The target is argininosuccinate lyase from Alphaproteobacteria, possibly a single domain of it.

Target sequence: MKKLLPAASAAALLAFQAPAFAEDLDFLLVNESSADLVEFNVSPASSDSWEENLLDGGYLAPGYEIGVLIADGATTCVYDIRGGFSDGSEAEDFGLDLCELGEYTFTD

Starting binder sequence: QRQYFVGNLYKTIEKLIEVLKDNPEVREELIKLLKELKENEDDDEKVQEIYQKVRDILLKYGPPDGKFAMVDFNARPR

Computed backbone of the complex, before any changes:
Amino acid sequence: MKKLLPAASAAALLAFQAPAFAEDLDFLLVNESSADLVEFNVSPASSDSWEENLLDGGYLAPGYEIGVLIADGATTCVYDIRGGFSDGSEAEDFGLDLCELGEYTFTD
Amino acid sequence: QRQYFVGNLYKTIEKLIEVLKDNPEVREELIKLLKELKENEDDDEKVQEIYQKVRDILLKYGPPDGKFAMVDFNARPR
Repeated sequence: MKKLLPAASAAALLAFQAPAFAEDLDFLLVNESSADLVEFNVSPASSDSWEENLLDGGYLAPGYEIGVLIADGATTCVYDIRGGFSDGSEAEDFGLDLCELGEYTFTD
Repeated sequence: QRQYFVGNLYKTIEKLIEVLKDNPEVREELIKLLKELKENEDDDEKVQEIYQKVRDILLKYGPPDGKFAMVDFNARPR
């Protein structure tokens, strides 16, 4: 909580000139709702449209988690998330910092 | 309970085959994996092996500006 690491940027300044792409992102998607998750979309917050449904042909049952890998080469950490459920409901969450989150949970 | 996410795996392999034109050896491996996936969809161990190989290829050879996302084949109970 209050353990702030000092920015060790001095060493990075001497050696680092790589493009400012975000690293590949791994996080856990968790379904703690009461319905099967049948659609899952993740898009950079700068995008005006949803990317592909990552659960195409499948579902994530209540009480389950699944690993998600984002390898899109974007230089942003900020994404929007959408879930579609078997009961016809939908949940959206905008402006998520996926570089900081280790998991994202859908709830009722 | 097993959840199926084979559709994402197929699409990921197909996208990688298209974008890795300059890596013919990696591209050939992906074509082989795509054939193996089609032949072994009902074999969870084989599909998991293919998933892991495709994930490793994506992380090592995937273009920096590609739009790739993968879900793990093995959903787990909390």

All structures and binding outcomes described here were computed, and none was measured.

The first round, R55Y/P77I, was predicted to destabilize the complex severely. The binder's helical Arg55 had formed a salt bridge with target Asp26 and rested on target Leu69, while its Pro77 lay against target Tyr64. The variant could not be placed reliably. Losing the charge pair or proline's rigidity may have been responsible.

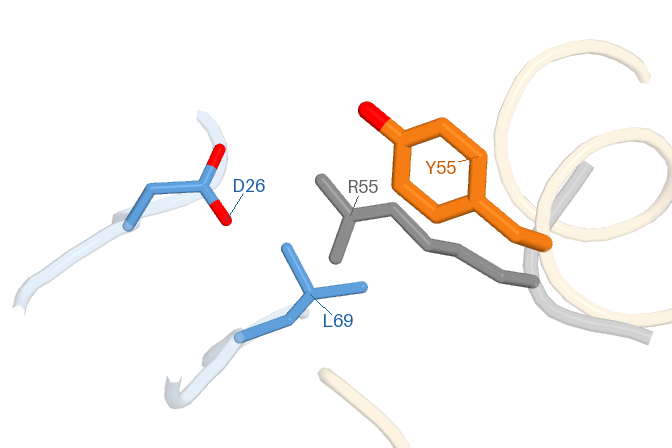
R55Y overlaid on the earlier pose near target Asp26 and Leu69, with the old side chain gray, the new one orange and target residues blue. In every panel, a dashed line is a polar contact in that particular model; a bond that most other predictions lack is treated as absent in the text.

F68D/A69Q was also strongly disfavored by the calculation, leaving no dependable binding mode. In the binder's strand, Phe68 had paired its backbone with target Ala71 and leaned on it, and Ala69 had touched target Leu54. Polar side chains probably suited these nonpolar neighbors poorly.

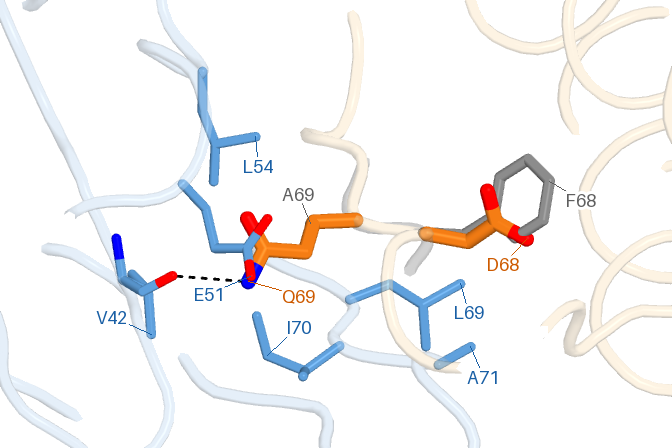
F68D and A69Q near target Leu54, Ile70 and Ala71.

With R2P/G66H, the modelled interface was about as good as before. The binder's Pro2 settled against target Tyr59, which Arg2 had only grazed, and its His66, like the glycine, merely brushed target Ala71 and Asp72. The starting design remained the running best.

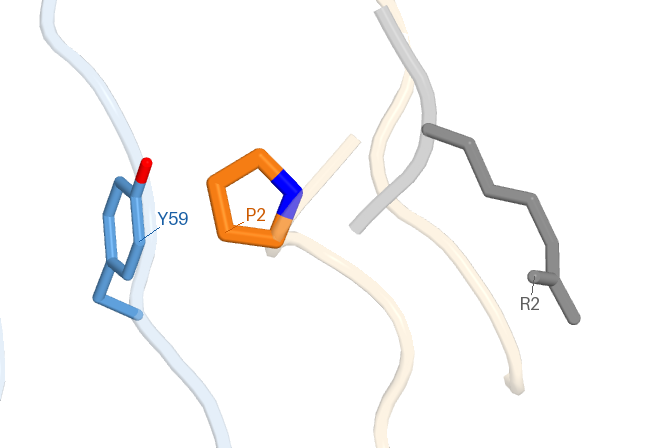
R2P beside target Tyr59, with the old binder overlaid on the new pose.

R55H/P64L was computed to be unfavorable. Binder His55 lost the salt bridge to target Asp26 and scarcely reached target Leu69, while binder Leu64 gave up proline's backbone hydrogen bond to target Gly73. Histidine, shorter and mostly neutral, was probably a poor substitute for arginine, although either loss could have mattered.

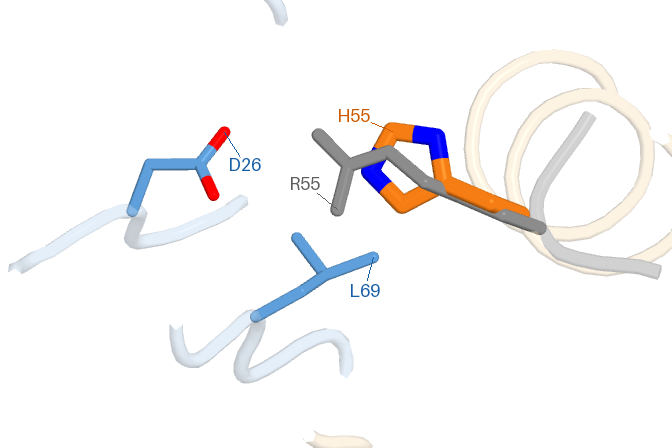
R55H near target Asp26 and Leu69.

The modelled interface deteriorated with F5R/L59M. The binder's Phe5 had covered target Leu55, Gly58, Tyr59 and Ile66, a largely nonpolar patch where the charged Arg5 found no lasting contact. Binder Met59 still touched target Asp24 but no longer target Leu69. Both mutations thus removed hydrophobic packing.

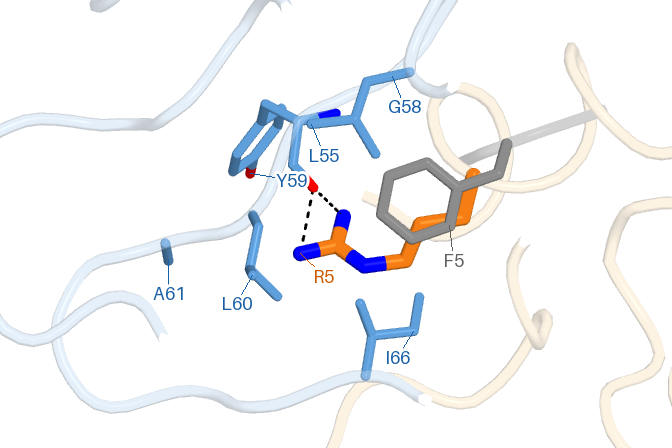
F5R near target Leu55, Gly58, Tyr59 and Ile66.

K11Q alone was predicted to destabilize the complex greatly, and no reliable pose emerged. Lys11, in the binder's first helix, had made only glancing contact with target Glu52 and Asp56, too little to explain the result. Its positive charge may have attracted this acidic surface from a distance.

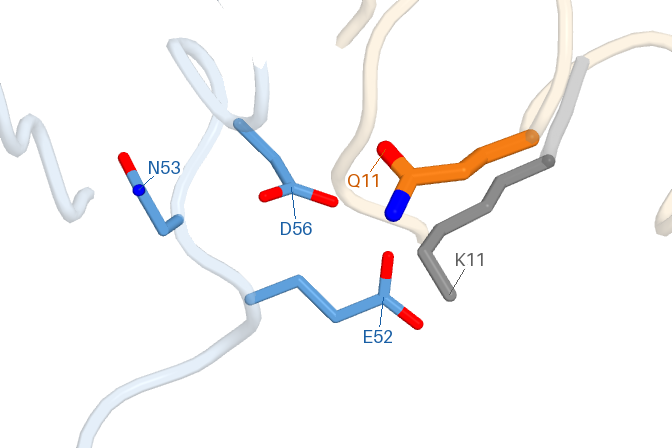
K11Q overlaid on the earlier pose near target Glu52 and Asp56.

R2H/K11R made little difference to the calculation. Binder Arg11 formed salt bridges with both target Glu52 and Asp56, while binder His2 stayed at the fringe of target Tyr59. Retaining positive charge at position 11 appeared to be tolerated, but the new bridges brought the pair no net advantage, and it was not kept.

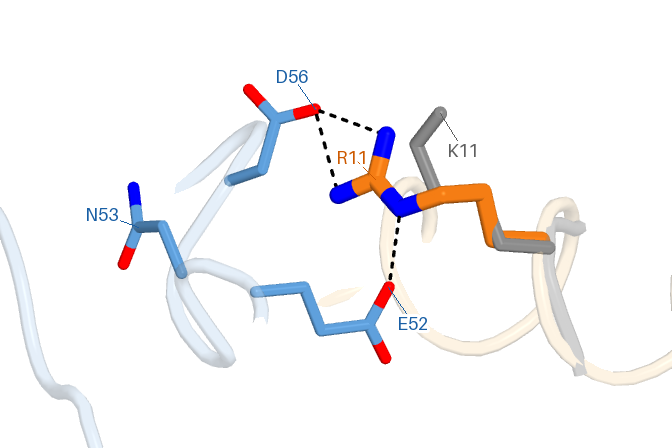
K11R near target Glu52 and Asp56.

Q1W/A69W was computed to be highly unfavorable, with no trustworthy placement of the binder. Its Gln1 had hydrogen-bonded to target Tyr59, and its Ala69 had fitted against target Leu54. Tryptophan could have disturbed the polar contact, crowded the strand, or both.

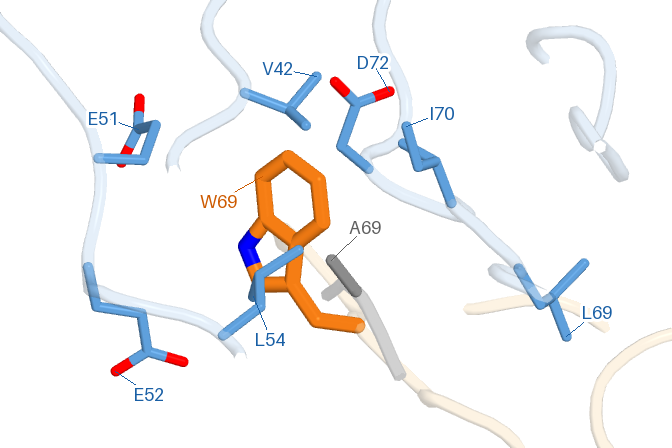
A69W near target Leu54, Ile70 and Asp72.

The next round tested Q1W by itself, and the modelled interface deteriorated sharply, again without a settled pose. Losing the binder's hydrogen bond to target Tyr59, or adding bulk there, was a plausible cause. Since this mutation sufficed, the preceding round could not establish any harm from A69W.

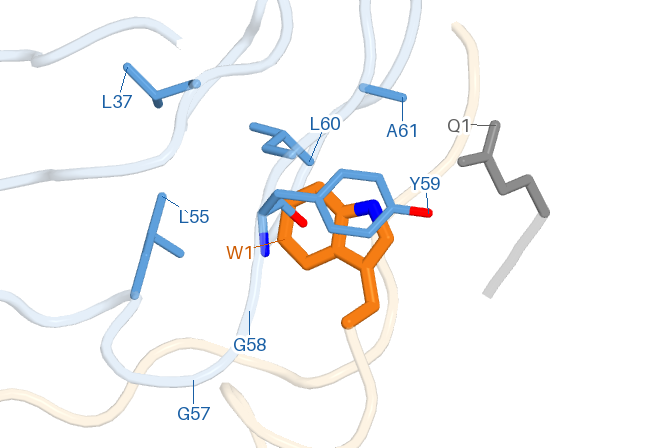
Q1W overlaid on the earlier pose near target Gly58, Tyr59 and Leu60.

The calculation heavily disfavored Q1W/F68Y and could not position the binder with confidence. Tyrosine added only a hydroxyl to the binder's Phe68, beside target Ala71, but any effect was masked by Q1W. The starting design was still the running best.

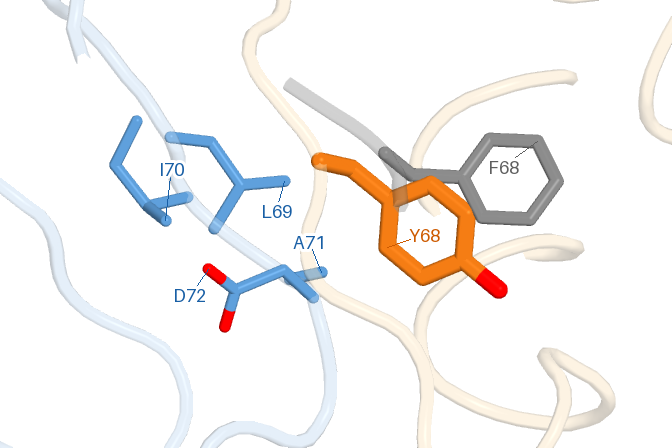
F68Y overlaid on the earlier pose near target Ile70, Ala71 and Asp72.

Y4R/K67R was predicted to stabilize the complex and became the running best. The binder's Lys67 had formed a salt bridge with target Glu51. Arg67 kept it, added another to target Asp72 and lay against target Pro44, as arginine's broad guanidinium group allows. Binder Arg4 lost tyrosine's faint contact with target Gly57 to Tyr59, so Arg67 was the likelier contributor, though it was not tested alone.

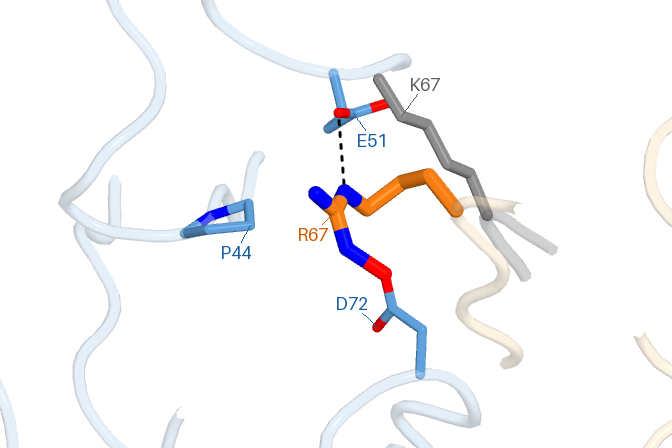
K67R near target Pro44, Glu51 and Asp72.

The modelled interface improved again with F5H/T12V, and both mutations were carried forward. Binder His5 retained packing on target Gly58 and Ile66, relinquished it on Leu55 and Tyr59, and hydrogen-bonded to the Tyr59 backbone. Binder position 12 had no persistent target contact before or after, so any benefit from valine was presumably indirect.

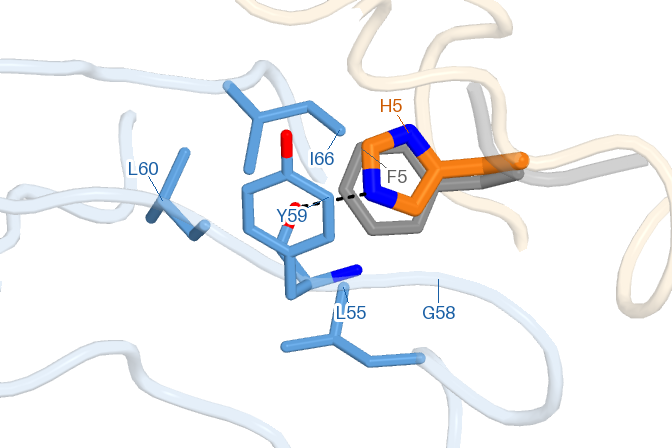
F5H near target Gly58, Tyr59 and Ile66.

H5L left predicted binding essentially unchanged. Binder Leu5 packed against target Gly58, Tyr59 and Ile66 without the hydrogen bond, suggesting that nonpolar contact could stand in for it. The running best kept His5.

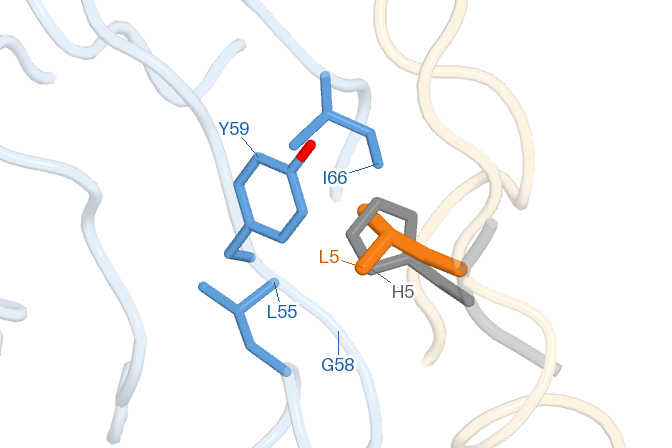
H5L near target Gly58, Tyr59 and Ile66.

V71A was disfavored by the calculation. Val71, in the binder's strand, had spanned target Leu54 and Ile66, whereas alanine reached only Leu54. As the sole mutation, it suggested that valine's branched side chain was needed to fill the space between them.

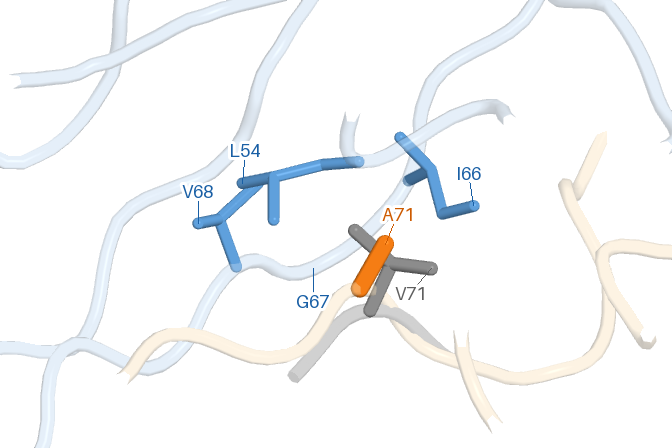
V71A near target Leu54 and Ile66.

H5F/N8M was predicted to destabilize the complex. Binder Phe5 exchanged the hydrogen bond for contact with target Leu55, and binder Met8 packed on target Leu54, which asparagine had hardly touched. Elsewhere, the binder's Arg67 lost its salt bridge to target Glu51 and its Leu58 left target Ala71, possibly outweighing the added packing.

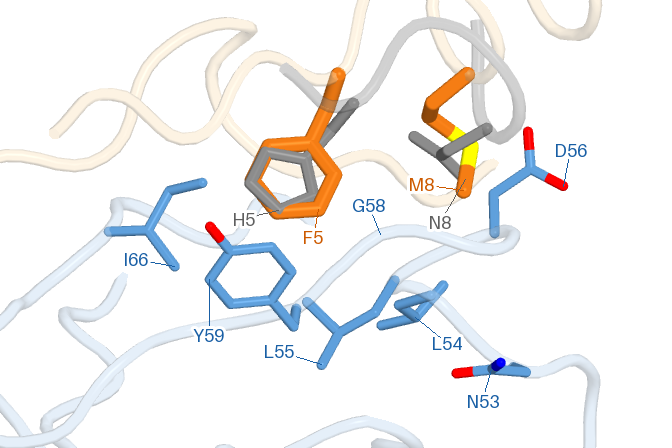
H5F and N8M near target Leu54, Leu55 and Ile66.

H5F/D72E was computed to be roughly neutral and was not adopted. Binder Phe5 regained its original contacts, while binder Glu72 preserved aspartate's packing on target Ile66 and Gly67 and its hydrogen bonds to the Gly67 backbone. Phenylalanine therefore seemed acceptable, making Met8 the likelier liability in the previous round.

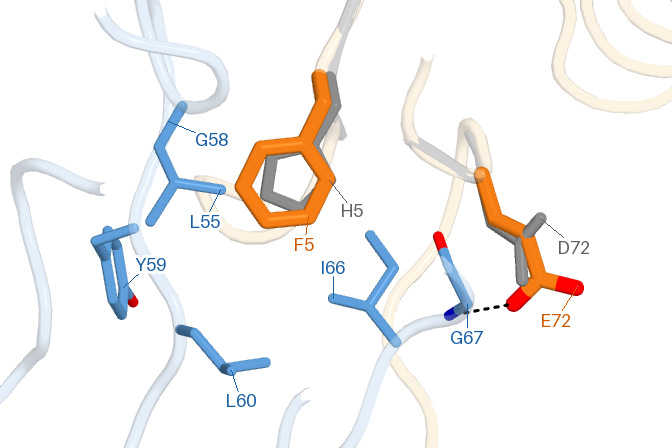
H5F and D72E near target Tyr59, Ile66 and Gly67.

The calculation favored F68I, which entered the running best. Binder Ile68 kept the backbone hydrogen bond to target Ala71, by then phenylalanine's only steady contact. New contacts joined binder Leu58 to target Leu69, binder Pro63 to target Ala71, and the backbones of binder Gly66 and target Gly73. Isoleucine, β-branched and well suited to strands, may have helped neighboring residues settle.

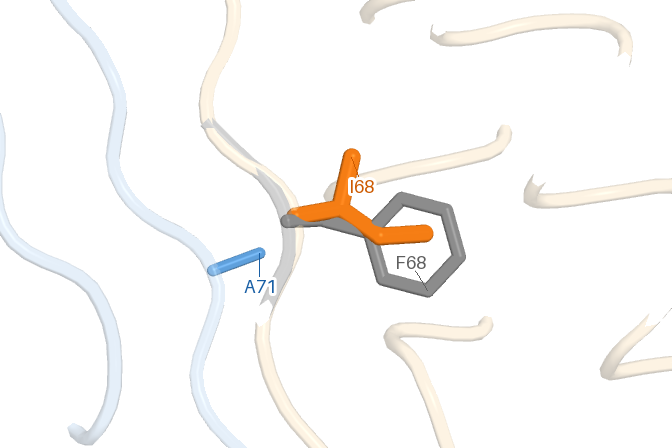
F68I beside target Ala71.

Y51H/G66Y was computed to be favorable and was retained. Binder position 51 stayed clear of the target, and binder Tyr66 only skimmed target Ala71 and Asp72, losing the bond to Gly73. The binder's Asp65 gained a backbone hydrogen bond to target Asp72 despite their like charges, while its Arg67 exchanged the Asp72 salt bridge for packing on target Gly73. These mixed changes did not clearly explain the gain.

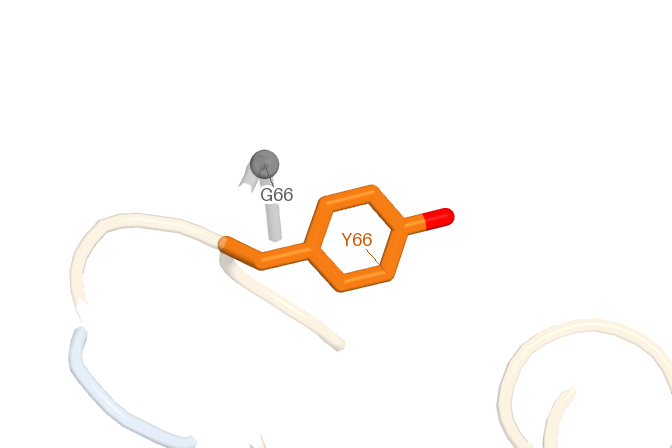
G66Y, with no target residue close enough to be drawn.

The best design overall carried Y4R/F5H/T12V/Y51H/G66Y/K67R/F68I. Its interface was modelled with confidence and predicted to be far better than the starting one.

Final binder sequence: QRQRHVGNLYKVIEKLIEVLKDNPEVREELIKLLKELKENEDDDEKVQEIHQKVRDILLKYGPPDYRIAMVDFNARPR

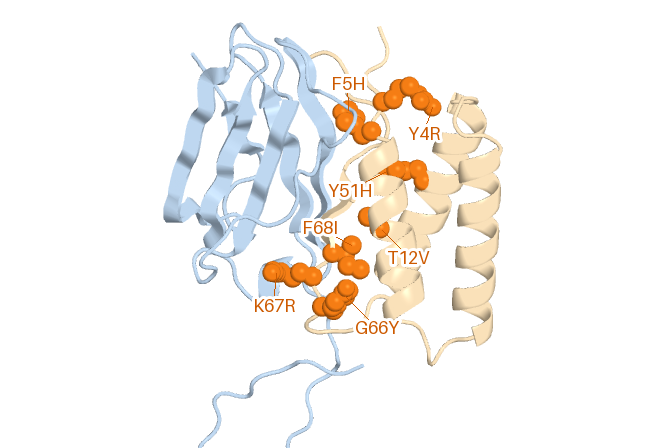
The final complex, with the target pale blue, the binder pale orange and side chains that differ from the start as orange spheres.

Taken together, the predictions favored a binder that paired its backbone, at positions 68, 70, 72, 76 and 78, with the target's stretch from Gly63 to Ala71. They preferred isoleucine at binder position 68 and valine at 71, bridging target Leu54 and Ile66. Binder position 5 accepted histidine, leucine or phenylalanine against target Gly58 and Ile66, while position 1 did better with glutamine than tryptophan beside target Tyr59.

Around this core, the favored designs met acidic target residues with positive binder side chains: lysine or arginine at 11 near Glu52 and Asp56, Arg55 at Asp26, and Arg67 at Glu51. Binder Lys15 and Arg78 also formed salt bridges but were never varied. The clearest changes to avoid, by these predictions, were Q1W, K11Q and V71A. Arginine at binder position 5, polar residues at 68 and 69, and replacement of Arg55 were also suspect, although each was tested only alongside another mutation.